The starting design was a helical minibinder of 88 residues, modelled with its second and third helices lying against the target, a DUF1488 family protein from Lacisediminimonas.

Target sequence: MAIVRIATTEVQVGETVYLFNSAMDADRFQACAATVDVSHCEQAHPPFAKRAAMGSTAVNFTDEATPAEDGGVYFKAIVEGKPVRCQVSLDALETHFQTGEGMRPLDAYQLGRQRIHAVAEQMLRKRPGEQVLIRASDIGGV

Starting binder: GPPLTREEREKLIAIAERAVREAPVWMARFYEENGRAPTERDAAYYIYENYPEALIALNSPRLQRLATRIGLLLYRPLMRRFRRRVRR

A model of the two together, with the target as the first chain:
């Protein structure tokens, strides 16, 4: 796991930030985490608090995809273990991912899956737990 | 990563030399106290317990990890030799 000293009394290990009352305690925890396992270090050099690192929100996407009422596609993210419904509009699919006439929205979704998930992930990191609607204007690369 | 400075390299060499020099004594003590040969995890704890000021003085998680990895690499053949001796 990566270790980063982000402040005088704060040490990040992986996706967790550990908070200490003094620089000396943070120094000791940092050296411990670099040498042995973090769980031992939490016991030997207890932080007074822990928090998730900024931008460390766990976002994963399932394989589920179903047609939406507007002709777009619903898909699902798991954000910090909780399901969040996401939607890409028909307009977004037609604008950015349809390569031929008659392509079904689900086929366009599957073709653009990586880009659609990247946009959804960015939106979910800004507003965790809010449902996502991706419109044509939300996809970069004009 | 960036190349090591001369000072950083010298600090790492000094820690490694001390760790190798002290290895036979602490492994024998470990065996006497615990009834088993030390593992790499036990060696990592030994490094942490016995060189904390040297590790802290490196002032970088990257260098602290590097120092630990070097120490474990040097300890591996010594622990293997020690294990063969105590099995007899």
């Amino acid at each position: 796991m990566a270790i980063v000293r982000i402040a005088t009394t704060e040490v990040q290990v992986g996706e967790t930030v550990y908070l200490f009352n003094s620089a000396m305690d943070a120094d000791r925890f940092q050296a411990c985490a670099a040498t042995v396992d973090v769980s031992h270090c939490e016991q030997a050099h207890p932080p007074f608090a822990k928090r998730a690192a900024m931008g460390s929100t766990a976002v994963n996407f399932t394989d589920e995809a179903t047609p939406a009422e507007d002709g777009g596609v619903y898909f699902k993210a798991i954000v910090e273990g909780k399901p969040v419904r996401c939607q890409v509009s028909l307009d977004a699919l037609e604008t950015h991912f349809q390569t031929g006439e008659g392509m079904r929205p689900l086929d366009a979704y599957q073709l653009g899956r990586q880009r659609i998930h990247a946009v959804a992930e960015q939106m979910l990191r800004k507003r965790p737990g809010e449902q996502v609607l991706i419109r044509a204007s939300d996809i970069g690369g004009v | 990563g960036p190349p090591l400075t001369r000072e950083e390299r010298e600090k790492l060499i000094a820690i490694a030399e001390r760790a190798v020099r002290e290895a036979p004594v602490w492994m024998a003590r470990f065996y006497e106290e615990n009834g088993r040969a030390p593992t790499e995890r036990d060696a990592a704890y030994y490094i942490y317990e016995n060189y904390p000021e040297a590790l802290i003085a490196l002032n970088s998680p990257r260098l602290q990890r590097l120092a630990t990895r070097i120490g474990l690499l040097l300890y591996r053949p010594l622990m293997r030799r020690f294990r063969r001796r105590v099995r007899r």

All structures were generated by a model, and all binding effects were predicted from them rather than measured.

From binder helix 2, R41 formed a salt bridge with target D37, while Y45 hydrogen-bonded to the same aspartate and rested against target V36 and H40. Binder I47 met target T35, and binder I56 lay against target D27 and R28. Binder Y48 nestled among target A31, C32, T35 and H45, hydrogen-bonding to that histidine.

From binder helix 3, P61 touched target I3 and Q30, and binder Q64 hydrogen-bonded to target Q30 while covering A31. Binder R65 bonded to the backbone of target M1 and lay along I3 and A34. Binder T68 both pressed against and hydrogen-bonded to target T35. Each step below altered the binder and was compared with the parent sequence, the best design up to that point.

The first step, T68I, replaced the threonine paired with target T35. The variant ranked worse and was set aside. It could not be placed reliably on the target, so its contacts were unknown. Isoleucine keeps threonine's branched shape but has no hydroxyl, which suggests that the hydrogen bond mattered.

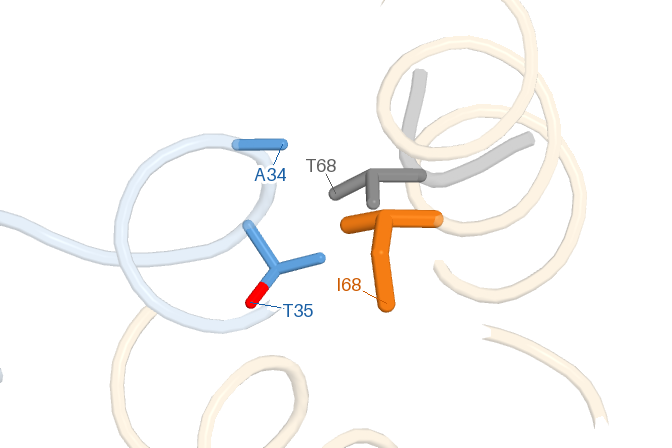
T68I beside target A34 and T35, with the old side chain in gray, the new one in orange and target residues in blue. Dashes in these pictures mark polar contacts in a single prediction; the text goes by what most predictions agree on, which may be fewer bonds.

Next, P52S changed a helix 2 proline that had no lasting contact with the target. It came out ahead in the prediction and entered the parent sequence. The serine also stayed clear of the target, and binder Y45 lost its hydrogen bond to target D37. The contacts did not explain the gain, though removing a rigid proline may have let the helix settle differently.

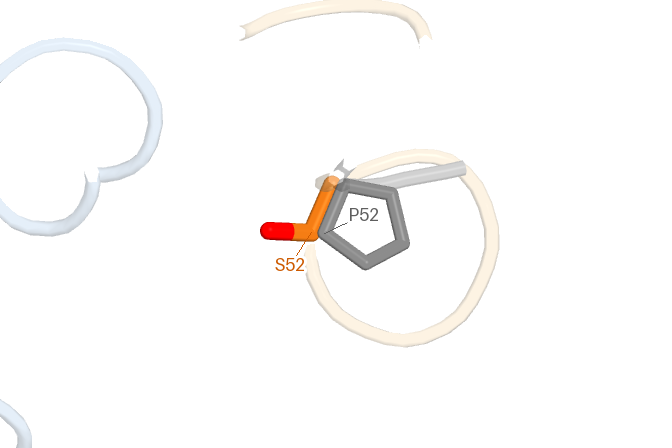
P52S, with no target residue near enough to be drawn.

A44G removed the methyl group of a helix 2 alanine that grazed target V36 and T35. Predicted affinity fell, and alanine was kept. Glycine remained in marginal contact with the same residues, so the cost may have come from its flexibility, which tends to destabilize helices.

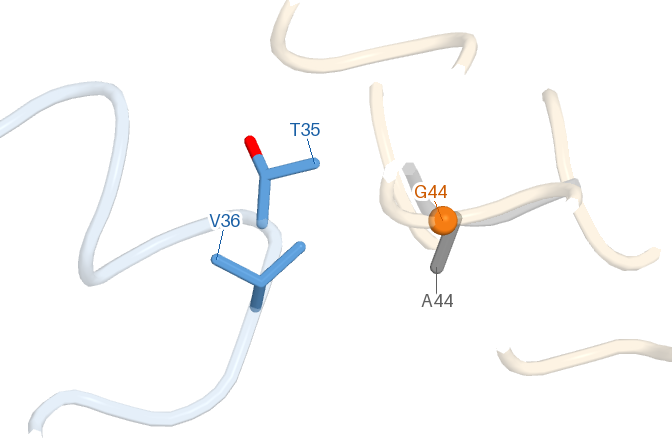
A44G near target T35 and V36.

In helix 3, I70Y put an aromatic ring in place of an isoleucine with no consistent target contact. This variant ranked worse. The tyrosine did not engage the target either, but other contacts shifted: binder Y45 regained its bond to target D37, binder Y48 touched target A31 and bonded to the R28 backbone, and binder I47 left target T35. The larger ring perhaps disturbed the binder's own packing, and the added hydrogen bonds were no guarantee of a better rank.

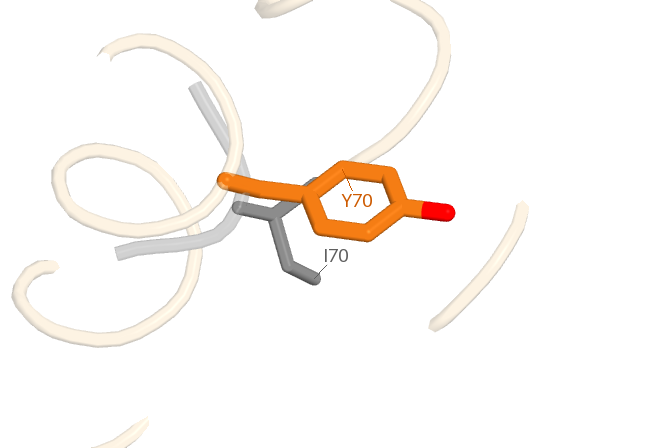
I70Y, with no target residue within drawing range.

A44N returned to the alanine at the edge of target T35 and V36, this time supplying a larger, polar side chain. The substitution was predicted to be damaging. Asparagine brushed the same residues just as lightly. Both it and glycine are poorer helix formers than alanine, which offers one plausible reason for the two results.

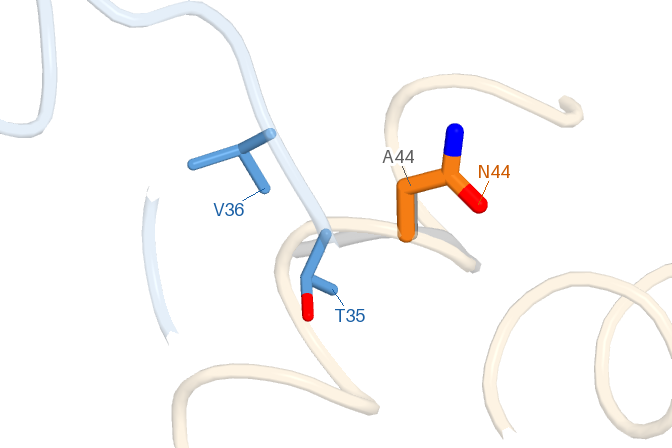
A44N near target T35 and V36.

The following step combined Y48Q and I56T in helix 2. In the parent sequence, the tyrosine contacted target C32, T35 and H45, and the isoleucine lay on target D27 and R28. The pair came out far behind in the prediction, and no dependable binding arrangement emerged. Both substitutions exchanged a sizeable nonpolar surface for a smaller, more polar one, probably weakening the packing, but their effects could not be separated.

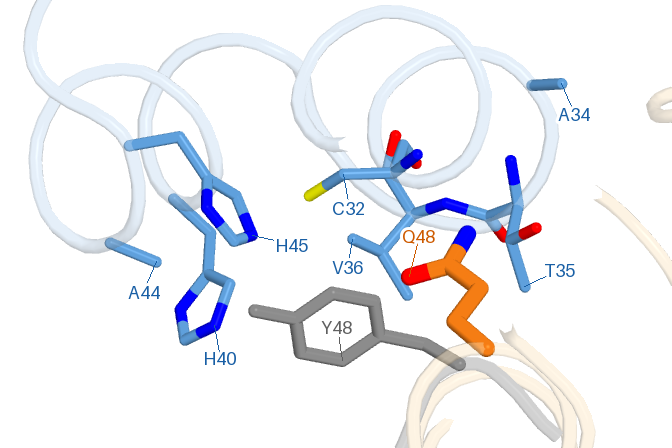
Y48Q, laid onto the earlier design's pose, with target C32, A34, T35, V36, H40, A44 and H45.

R41M and Y48R together replaced the arginine paired with target D37 and the tyrosine bonded to target H45. Predicted affinity fell sharply, and the binder's position became uncertain. Methionine cannot form a salt bridge, and arginine would bring charge to a patch previously covered by an aromatic ring. Either could have been responsible, although the loss of Y48 was common to this step and the previous one.

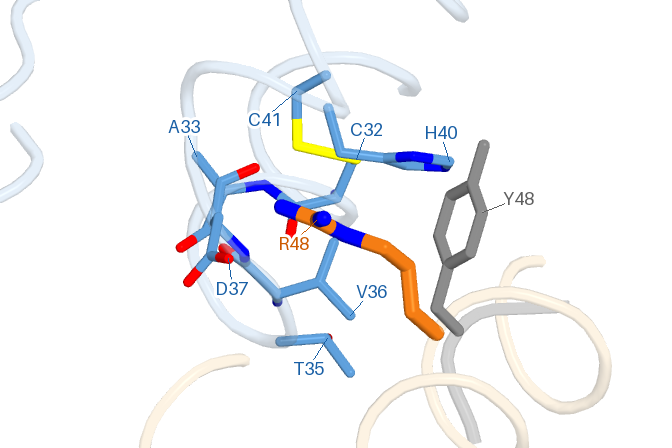
Y48R, laid onto the earlier design's pose, with target C32, A33, T35, V36, D37, H40 and C41.

On helix 3, Q64F and T68D altered the glutamine that bonded to target Q30 and touched A31, along with the threonine that bonded to target T35. The variant ranked far worse, with no trustworthy placement on the target. Neutral hydrogen-bonding groups had given way to a bulky ring and a negative charge, either of which might fit poorly against the target helix.

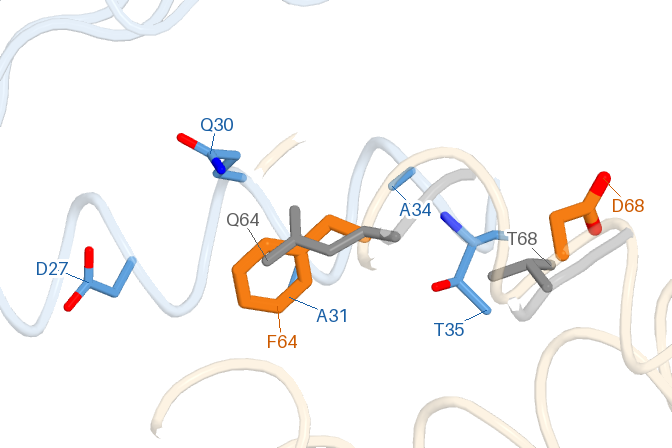
Q64F and T68D, laid onto the earlier design's pose, with target D27, Q30, A31, A34 and T35.

Q64F was then made alone, removing the amide beside target Q30 and A31 while leaving binder T68 intact. It was predicted to be severely damaging, and again the complex was poorly defined. Phenylalanine cannot replace the hydrogen bond and may have crowded the target helix. Because Q64F sufficed for a large loss, the preceding pair said little about T68D itself.

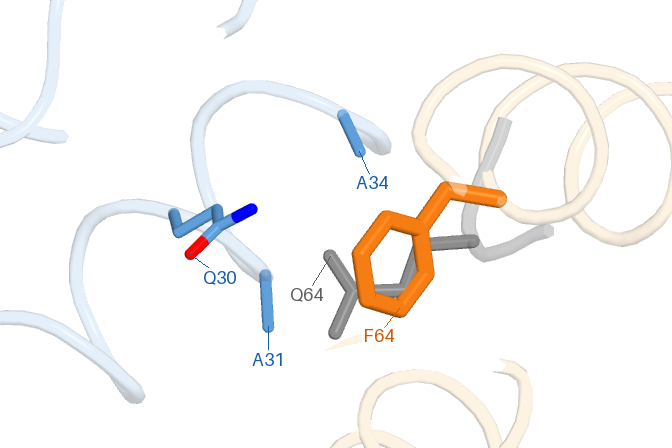
Q64F near target Q30, A31 and A34.

The parent sequence still carried only P52S when Y45I replaced the helix 2 tyrosine resting on target V36 and H40. Predicted affinity rose markedly, and the substitution was carried forward. Isoleucine covered the same residues, while binder Y48 gained contact with target A31 and a hydrogen bond to the backbone of target R28. The tyrosine at 45 had already lost its bond to target D37, so its hydroxyl probably offered little. A compact hydrophobic side chain may have suited the valine better and allowed helix 2 to seat more closely.

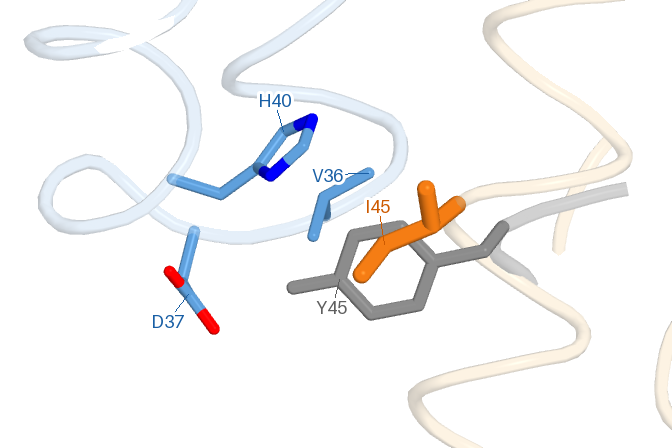
Y45I with target V36, D37 and H40.

I45V shortened that isoleucine on target V36 and H40, and was accompanied by L73R at a helix 3 position outside the interface. The combination was predicted to be tolerated, with no clear gain, so the parent sequence stood. Valine preserved the packing, and the arginine found no stable partner on the target. Position 45 thus appeared to accept either branched aliphatic residue, unless the two substitutions offset each other.

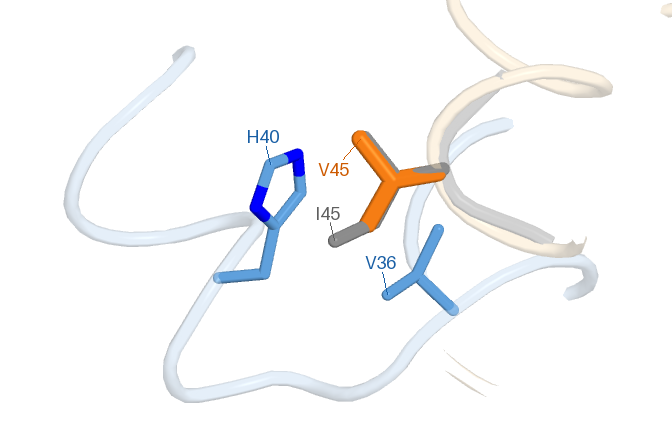
I45V with target V36 and H40, the old binder laid onto the new pose.

I70L revisited the helix 3 isoleucine that made no regular contact with the target. The rank was essentially unchanged, and the substitution was not retained. Leucine likewise stayed off the target. Taken with I70Y, this suggested that the site accommodated an aliphatic residue of similar size more readily than a large aromatic one.

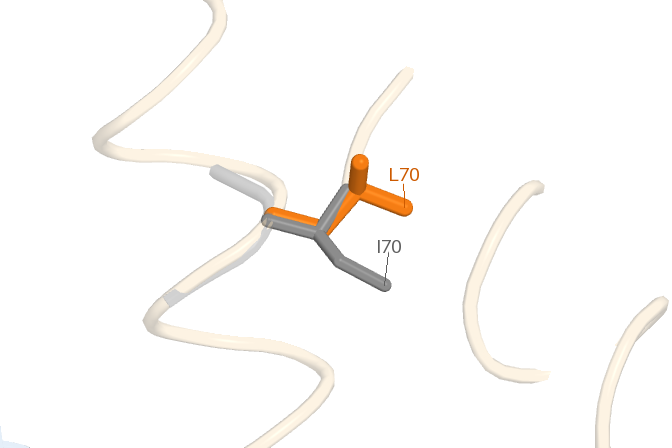
I70L, the old binder laid onto the new pose, with no target residue close enough to show.

In helix 1, E32R reversed the charge of a glutamate that did not engage the target. The variant came out level in the prediction and was not adopted. Arginine made no persistent contact either, so the charge here probably mattered little to the interface.

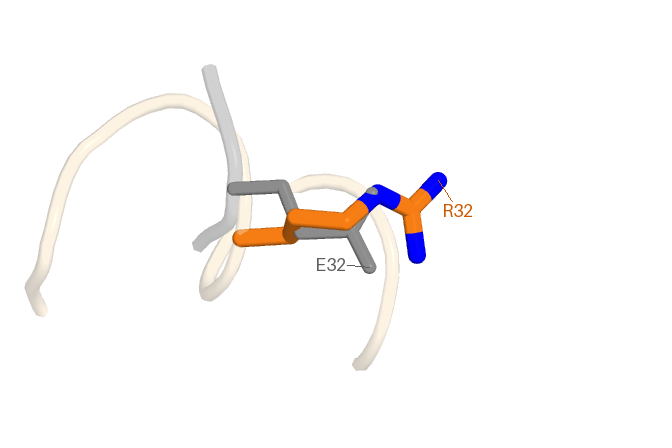
E32R, with no target residue near enough to appear.

A28E added a charge to the same helix, at an alanine also lacking a target partner. Predicted affinity held about steady, and the parent sequence was left alone. The glutamate gained no contact, consistent with helix 1 lying outside the binding face.

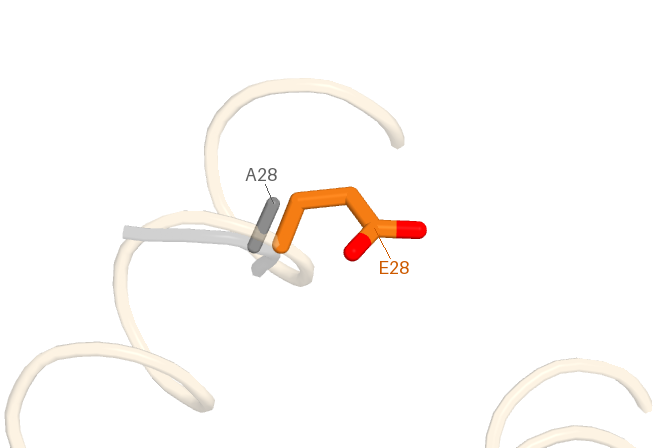
A28E, with no target residue within drawing range.

R65E reversed a charge within the interface, where the helix 3 arginine bonded to the backbone of target M1 and lay against I3. It ranked about the same and was not carried forward. Glutamate gave up those contacts and rested on target A34. A bond to the end of a chain, which is often mobile, may have been worth little, and the methylene groups of either side chain could provide some packing.

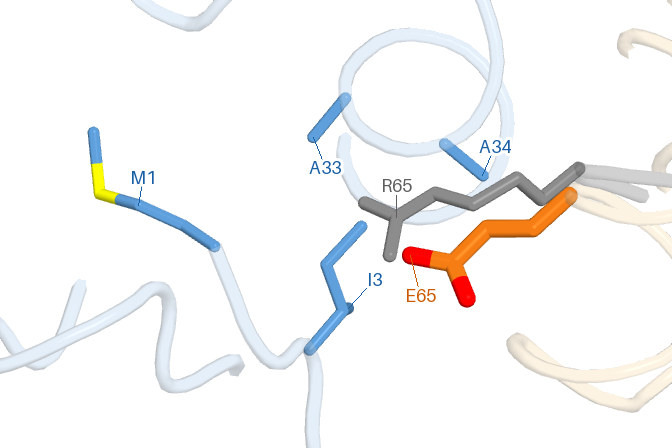
R65E with target M1, I3, A33 and A34.

I47F and G71A were introduced together, replacing a helix 2 isoleucine that leaned on target T35 and a helix 3 glycine with no settled target contact. The pair was predicted to be advantageous, and both joined the parent sequence. Phenylalanine only skimmed T35 and alanine stayed off the target, so direct contacts did not account for the gain. Alanine may have stabilized helix 3, or the ring may have improved packing within the binder, but neither substitution was tested alone.

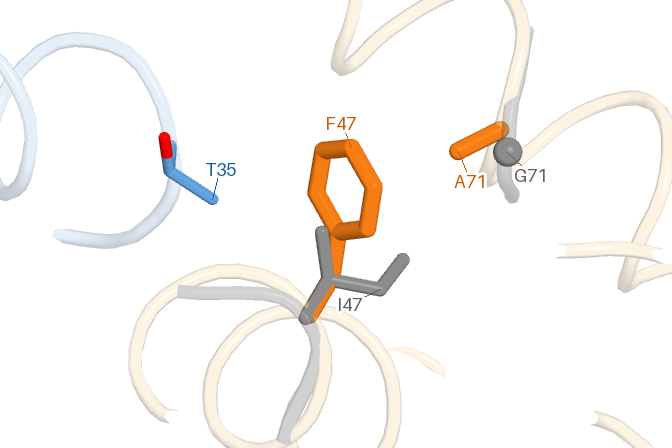
I47F and G71A with target T35.

The best design overall carried Y45I, I47F, P52S and G71A. It ranked far better than the starting design, and its interface was predicted with confidence.

Final binder: GPPLTREEREKLIAIAERAVREAPVWMARFYEENGRAPTERDAAIYFYENYSEALIALNSPRLQRLATRIALLLYRPLMRRFRRRVRR

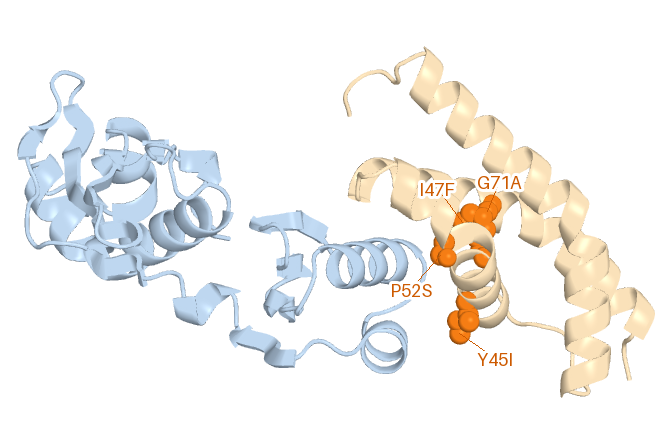
The final complex, with the target in pale blue, the binder in pale orange and side chains that differ from the start as orange spheres.

Against this target, the predictions favored a binder that covered the helix from target D27 to T35 and the neighbouring V36, D37, H40 and H45. On binder helix 2, that meant a compact, branched hydrophobic residue at 45 against target V36 and H40, and a small, helix-forming alanine at 44. They also favored keeping binder Y48 for packing and hydrogen bonding, R41 opposite target D37, and I56 over target D27 and R28, although these were only changed in pairs. On helix 3, the preference was for neutral hydrogen-bonding side chains, with Q64 facing target Q30 and T68 facing target T35. Binder P61 contributed packing but was never varied, and position 65 accepted either charge.

The changes to avoid were phenylalanine at 64, isoleucine at 68, poor helix formers at 44, tyrosine at 70 and, probably, loss of the aromatic ring at 48. Serine at 52 and the pairing of F47 with A71 were favored despite little or no target contact, which suggests that the binder's own structure deserves attention alongside the residues that touch the target.